Designing a minibinder against an ankyrin domain protein from Moritella

The target was an ankyrin domain protein from an unclassified Moritella, possibly just one domain of it.

Target sequence: MNIEHLISYSDNNGNGSTDANLFNDASKFYLEHFRTTENDIQQLQQNSGIEFILNGSNDYKYQTAEIFLENGLDINGVNHFSNRNINALHSAVLLKNKDNVLFLLKHGIDINAKTKNGFTALDWARKIYDKTPTKELNAIIQILEIESNT

Starting binder sequence: MNFYSLDFSKLKTIEDVRKAADESFIPAYKLSKAVKSGDEKTSKKFRQVLFIIALFLIKLKEFQ

A model of the two together, with the target as the first chain:
């Protein structure tokens, strides 16, 4: 079982039977206590990095992300499945996920990191907003502008 | 591995138990998806695999 399978099993909110909740709890326990090794960190790092964890739907994902960061996962790692040099902050902007943006900034992600085409996450947020204004992107732009001035 | 007659004497190292635990999670996930059909036989299988996973996790804690 690779580490991404276990992260996914641990992200399940258990919206089902008691047995599905037990599987989720067993997965979380196994992950936290036995599957945060150097090899597990490097397997994730060479794939999508912290973006994979944060694309989860359960708030437990932030606990998982903190454990992986504490064990040496590089928060500034890029997604290696694309040739675009996208980090988790760029991804959070594309998904309009304000809570992921706040988590990444709290943990010191490089706000100035640029995609292959030279765009920061703030540059991307502004470009998307100009085409399709949303309240979520406006809030994300304000957060990123404040952080850029400090 | 025989789920009905589990023999922990063959699991001598933490690596042996970790490998056995890893091998159990994928079948458990597949059963968790299948149990939504309401089939009692599938639900019983799922609970049995969950029980085996719990035994492996207890054994792993004993090595700590």
């Amino acid at each position: 079982m690779n580490i991404e399978h276990l992260i996914s099993y641990s992200d399940n909110n258990g919206n089902g039977s008691t047995d599905a909740n037990l599987f989720n709890d067993a997965s979380k326990f196994y992950l936290e206590h036995f599957r945060t090794t150097e090899n597990d960190i490097q397997q994730l790092q060479q794939n999508s990095g912290i973006e994979f964890i944060l694309n989860g739907s359960n708030d437990y994902k932030y606990q998982t992300a903190e454990i992986f960061l504490e064990n040496g996962l590089d928060i500034n790692g890029v997604n290696h499945f694309s040739n675009r040099n996208i980090n988790a902050l760029h991804s959070a902007v594309l998904l309009k996920n304000k809570d992921n943006v706040l988590f990444l900034l709290k943990h010191g992600i490089d706000i100035n990191a640029k995609t292959k085409n030279g765009f920061t996450a703030l540059d991307w947020a502004r470009k998307i907003y100009d085409k399709t204004p949303t309240k979520e992107l406006n809030a994300i732009i304000q957060i990123l502008e404040i952080e850029s001035n400090t | 591995m025989n789920f009905y007659s589990l023999d922990f004497s063959k699991l001598k190292t933490i690596e042996d138990v970790r490998k056995a635990a890893d091998e159990s999670f994928i079948p458990a996930y597949k059963l968790s998806k299948a149990v939504k059909s309401g089939d009692e036989k599938t639900s019983k299988k799922f609970r049995q695999v969950l029980f085996i996973i719990a035994l492996f996790l207890i054994k792993l804690k004993e090595f700590q």

None of these binders was made or tested, and all structures and binding effects are predictions.

The first design made the replacement L50->K in the binder's second helix, where the leucine lay against the target's D19 and F23. It was predicted to be severely damaging, and the starting binder stayed the incumbent. No reliable binding pose emerged. Lysine might have paired with D19, but the cost of putting a charge against the F23 ring probably outweighed that.

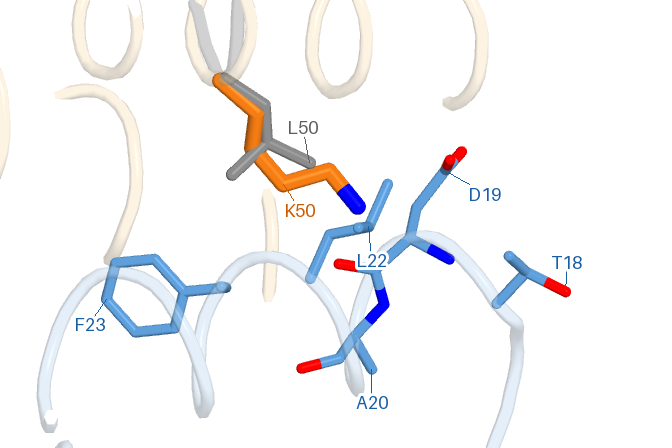
L50->K overlaid on the incumbent's pose near target D19, L22 and F23, with the old side chain gray, the new one orange and target residues blue. Dashes in these pictures mark polar contacts in a single prediction; the text goes by what most predictions agree on, which may be fewer bonds.

The next design tried L60->W toward the end of the same helix, where leucine touched the target's Y30 and F34. This was expected to be a weaker binder and was dropped. Tryptophan reached the same rings, but binder S32, V35 and S43 picked up contacts around target D19 and F23, while first-helix contacts with target M1, L6 and Y30 were lost. The bulky indole may have shifted how the binder sat.

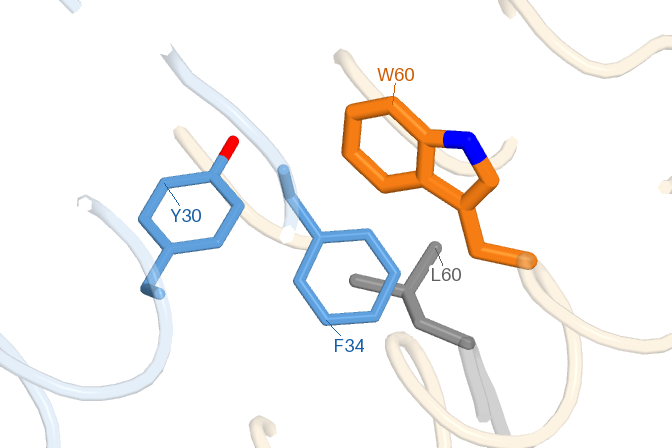
L60->W with target Y30 and F34.

F25->Y, R47->Y and I53->V came together. F25, in the binder's first helix, nestled among the target's M1, L6, Y9, F23, A26, S27 and Y30. In the second helix, R47 formed a salt bridge with target D19, and I53 grazed target A26. The combination was predicted to be highly damaging and was discarded. It gave no dependable pose, and this design alone could not show which replacement was responsible.

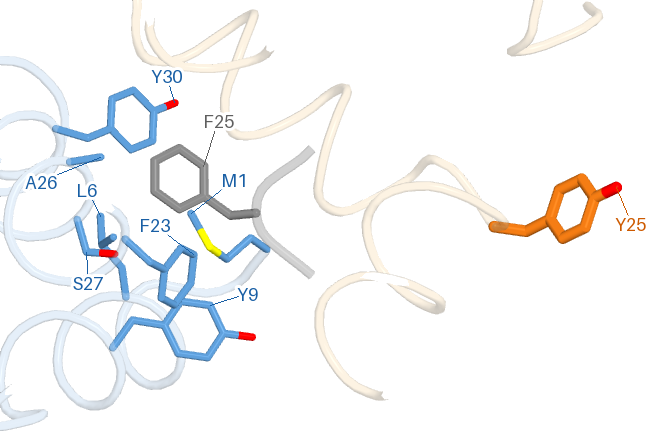
F25->Y overlaid on the incumbent's pose among target M1, L6, Y9, F23, A26, S27 and Y30.

L57->V changed a second-helix leucine that rested on the target's A26, F29 and Y30. A much weaker binder was expected, so L57 stayed. The model could not place the variant with confidence. Valine is shorter and less comfortable in a helix, so it probably left this hydrophobic patch poorly filled.

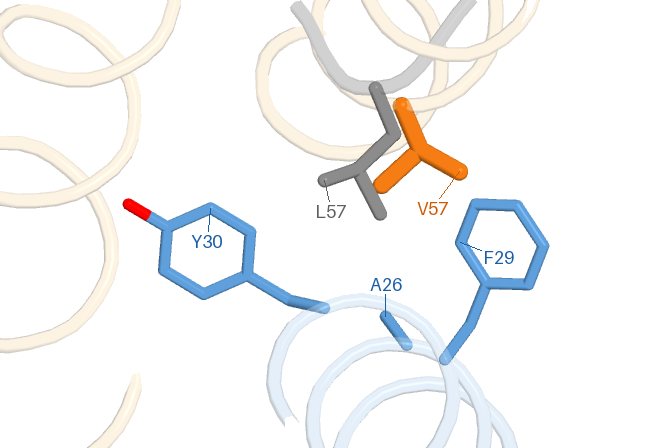
L57->V with target A26, F29 and Y30.

F25->N replaced the binder ring held between target Y9, F23, Y30 and their neighbors. The prediction was severe damage, and the incumbent stood. No convincing complex formed. A small polar amide would likely leave much of the pocket empty and lose its water without finding good partners.

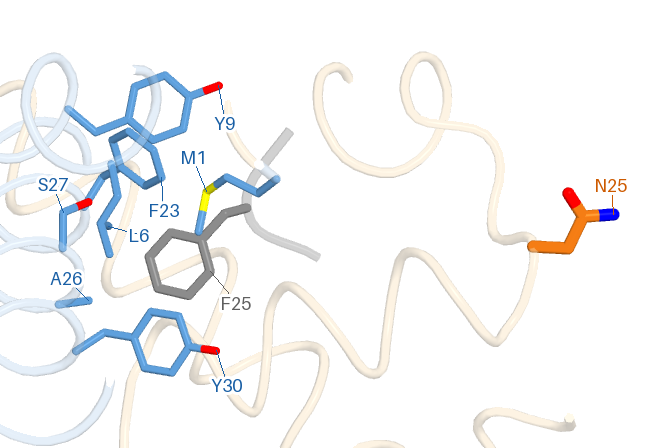
F25->N overlaid on the incumbent's pose, with target Y9, F23, Y30 and neighboring residues.

A54->L enlarged a second-helix alanine that had no consistent contact with the target. This was predicted to be advantageous, and the design became the incumbent. The leucine reached target L22, apparently extending the hydrophobic stripe formed by binder L50 and L57 across a space too wide for alanine.

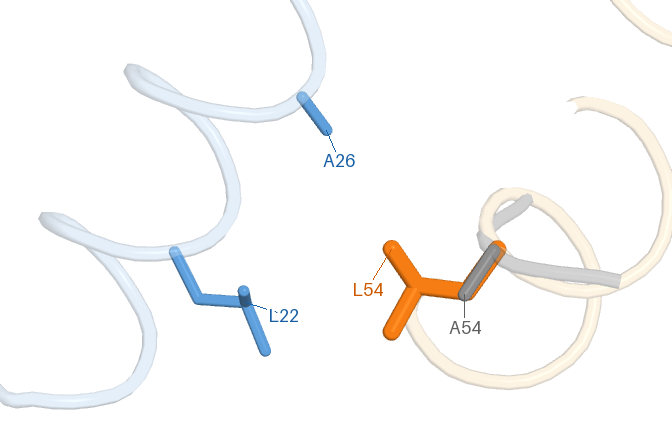
A54->L with target L22 and A26.

With L54 in place, F25->L exchanged the binder's ring in the pocket by target F23 and Y30 for an aliphatic side chain. The design was expected to be a far weaker binder and was set aside. Leucine still touched target M1, Y9, F23 and Y30, but not L6, A26 or S27, and binder D22 took over from I26 against target M1. Hydrophobicity alone seemed insufficient here, and the size and flat shape of the ring probably mattered too.

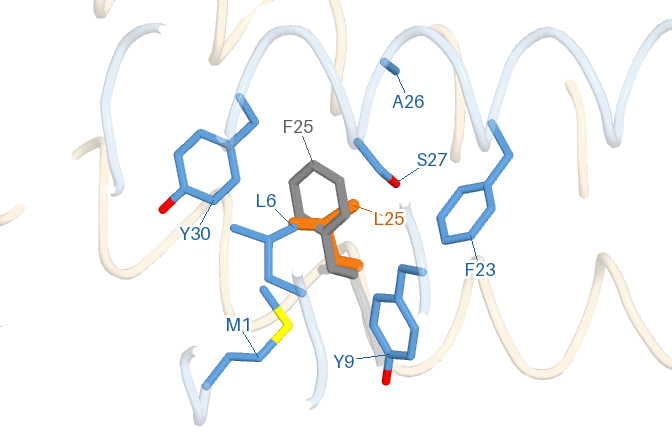
F25->L with target M1, L6, Y9, F23, A26, S27 and Y30.

K44->R swapped one positive residue for another at a second-helix position with no lasting target contact. It was predicted to be tolerated, with no real gain, and was not kept. The arginine did not engage the target either.

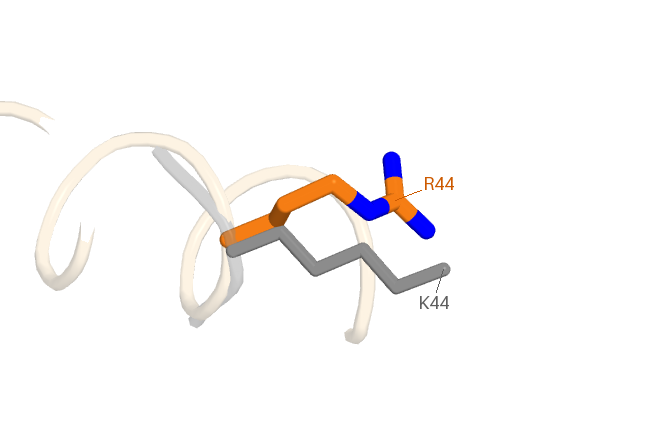
R44 in place of the binder's K44, with no target residue close enough to draw.

R18->T, D22->Y and I26->A altered the binder's first helix together. R18 had made a backbone hydrogen bond to target Y30, D22 had hydrogen-bonded and packed with Y30 and formed a salt bridge with target R35, and I26 had touched target M1. The set was predicted to be damaging and was rejected. T18 lost its contact, Y22 kept only a hydrogen bond to Y30, and A26 merely brushed target Y9. Binder A21 and F25 also lost some packing, while S32, I53 and F56 gained some. The missing salt bridge may have contributed, but the replacements could not be judged separately.

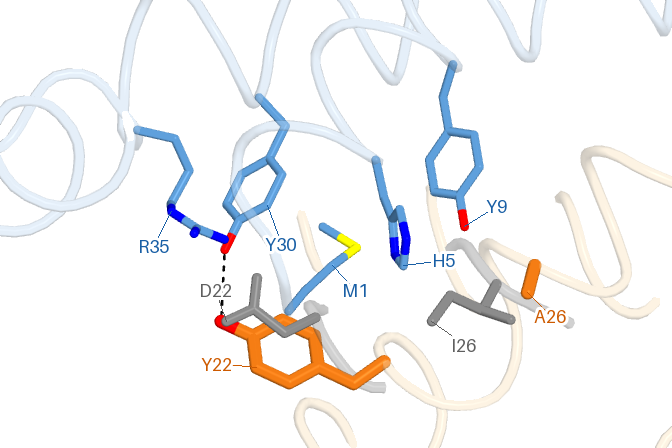
D22->Y and I26->A with target M1, H5, Y9, Y30 and R35.

D22->E added a methylene to the binder aspartate that engaged target Y30 and R35. The result was expected to be a much weaker binder, and aspartate was retained. Glutamate preserved those interactions and even added packing and a hydrogen bond with target M1. However, binder R18 and A21 lost their contacts with Y30, and F25 lost target L6. The longer side chain may have displaced the helix, though the contacts did not fully explain so large a penalty.

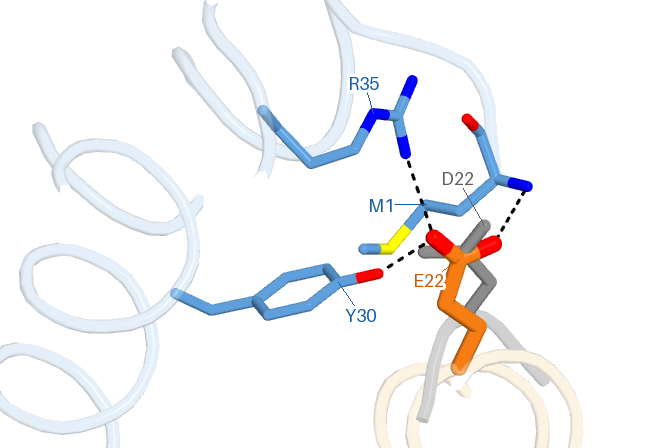
D22->E with target M1, Y30 and R35.

F25->Y was then tried alone, adding a hydroxyl to the binder ring enclosed by target Y9, F23, Y30 and nearby residues. It was predicted to be highly damaging and was not adopted. Again there was no trustworthy pose, so this replacement could have been enough to sink the earlier design containing it. The pocket probably lacked room or a partner for the hydroxyl.

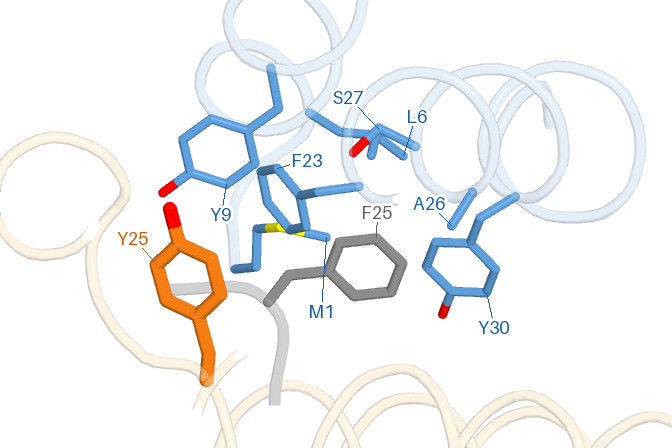
F25->Y overlaid on the incumbent's pose, with target Y9, F23, Y30 and the rest of the surrounding site.

F56->L changed a second-helix residue that made no regular contact with the target. This design was expected to be a stronger binder and took over as the incumbent. Leucine made no such contact either, so the interface offered no explanation. Better packing within the binder was one possibility.

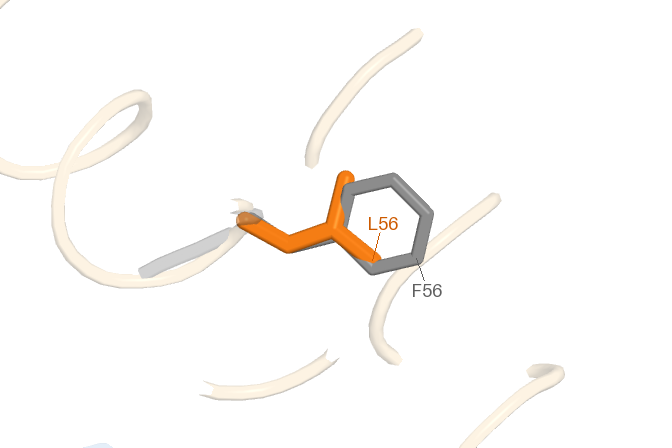
F56->L in the binder, with no target residue within drawing range.

I14->M, R18->I and S24->K were combined in the first helix. I14 and S24 had no persistent target contacts, while R18 made its backbone hydrogen bond to target Y30 but sat near the like charge of target R35. Together they were predicted to be advantageous, and all were carried forward. M14 reached target F34, I18 kept the backbone bond, and K24 stayed clear of the target. Binder D22 traded packing on target Y30 for packing on M1. New hydrophobic contact and relief of charge repulsion were both plausible reasons, but neither was isolated.

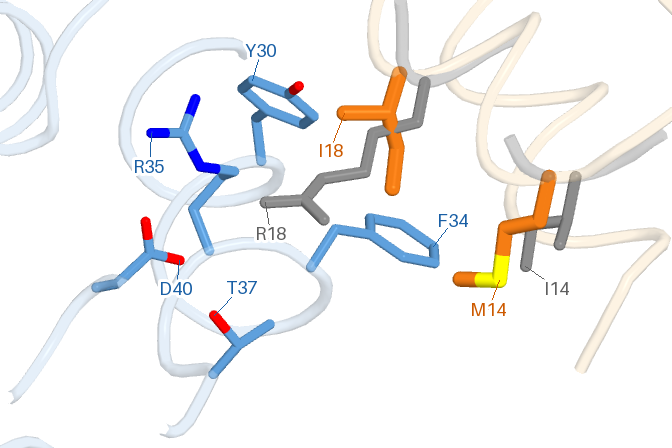
R18->I and I14->M with target Y30, F34, R35, T37 and D40.

I18->V trimmed the binder's new isoleucine, whose contact was the backbone hydrogen bond to target Y30. A weaker binder was expected, and isoleucine remained. Valine kept the bond, so the contacts did not account for the loss. Its lower helix propensity may have played a part.

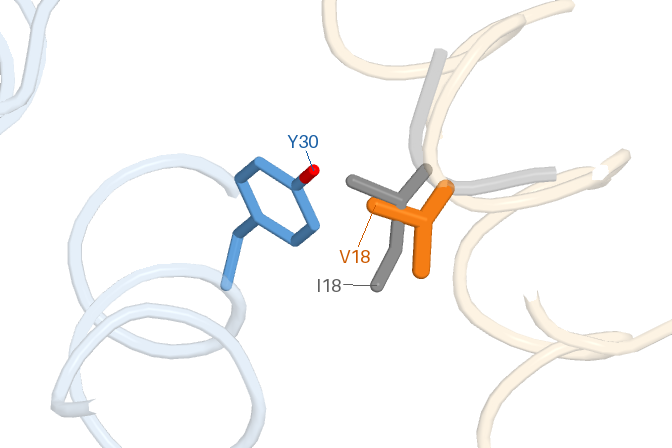
I18->V beside target Y30.

S5->R placed a charge in the binder's N-terminal loop, where serine had no stable target contact. The prediction was essentially unchanged, as was the incumbent. Arginine found no partner on the target, consistent with a position away from the interface.

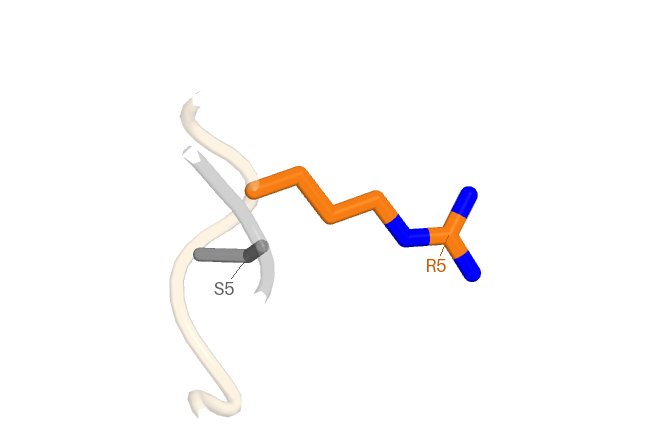
S5->R in the binder's loop, with no target residue near enough to show.

P27->A removed a proline from the binder's first helix, at a position that did not steadily touch the target. It was predicted to be advantageous and joined the incumbent. Alanine made no contact itself, but binder D22 gained a hydrogen bond to the backbone of target M1, while F25 lost touch with target L6. Proline lacks the amide hydrogen that a regular helix needs, so alanine may have steadied the segment carrying D22 and F25.

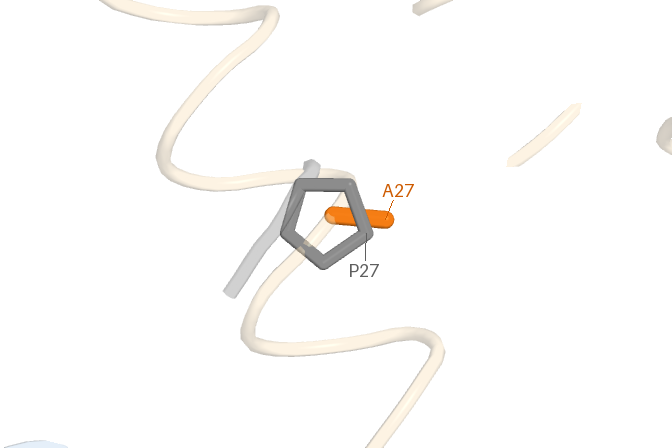
P27->A in the binder, with no target residue close enough to appear.

K61->A shortened a second-helix lysine that by then only skimmed the target's F29 and F34. This was predicted to be tolerated but no better, so lysine stayed. Alanine still grazed F34, and the long side chain had apparently contributed little.

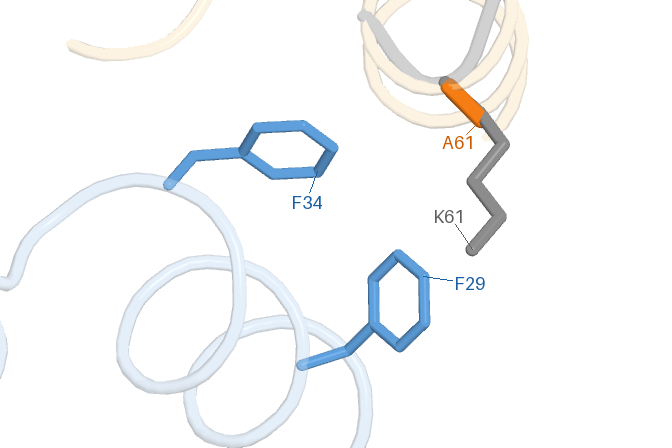
K61->A with target F29 and F34.

R47->G removed the binder side chain that packed against target D19 and formed a salt bridge with it. Binding was expected to be about the same, and the incumbent kept its arginine. Glycine made only a glancing contact with D19. The salt bridge seemed dispensable, perhaps because water competes well for charges at the edge of an interface.

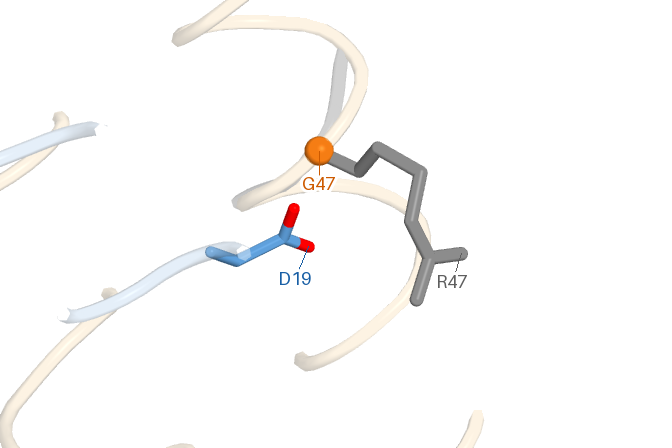
R47->G beside target D19.

F46->Y added a hydroxyl to a second-helix ring that lay on the target's D19, A20 and F23. The replacement was predicted to be tolerated, without benefit, and was left out. Tyrosine kept only the D19 contact, suggesting that this ring's exact fit mattered much less than that of binder F25.

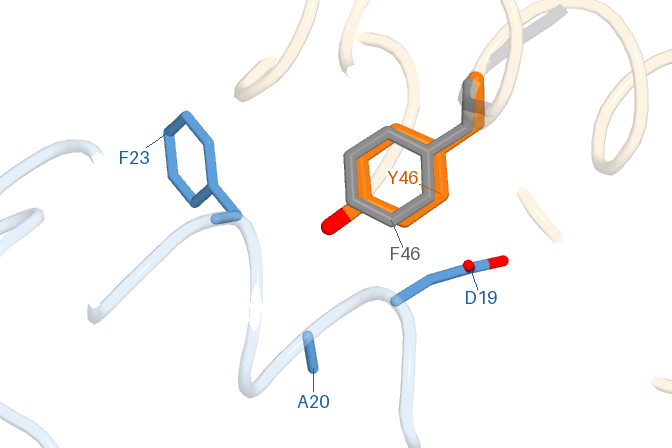
F46->Y with target D19, A20 and F23.

The best design overall carried I14->M, R18->I, S24->K, P27->A, A54->L and F56->L. It had a confidently modelled interface and was expected to be a far stronger binder than the starting sequence.

Final binder sequence: MNFYSLDFSKLKTMEDVIKAADEKFIAAYKLSKAVKSGDEKTSKKFRQVLFIILLLLIKLKEFQ

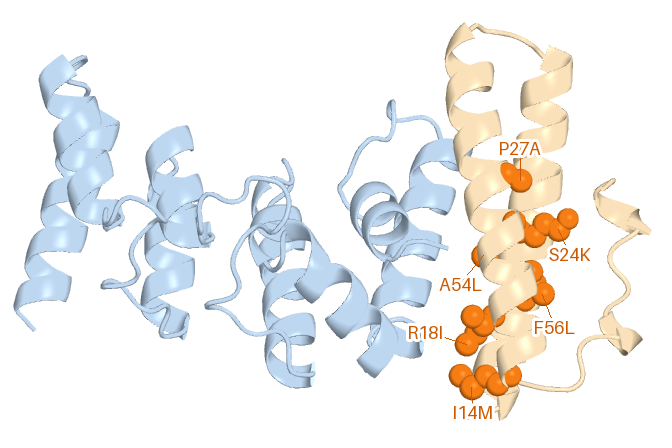
The whole final complex, with the target pale blue, the binder pale orange and side chains that differ from the start as orange spheres.

For this target, the predictions favored a hydrophobic face built around phenylalanine at binder position 25, set among target M1, Y9, F23, A26, S27 and Y30. Tyrosine, leucine and asparagine were all strongly disfavored there. Along the second helix they favored leucine at positions 50, 54, 57 and 60, covering the target from D19, L22 and F23 through A26, F29 and Y30 to F34. The replacements to avoid on that stripe were lysine at 50, the shorter valine at 57 and the bulkier tryptophan at 60.

Among the polar contacts, the predictions favored aspartate at binder position 22, facing target M1, Y30 and R35, and even glutamate was a poor substitute. Nearby they preferred isoleucine to valine at binder position 18, and supported methionine at 14 and lysine at 24 only as a package with that isoleucine. Away from direct contact, they favored alanine over proline at 27 and leucine over phenylalanine at 56. The replacements tried at binder positions 5, 44, 46, 47 and 61 made little predicted difference, even when the salt bridge to target D19 was lost.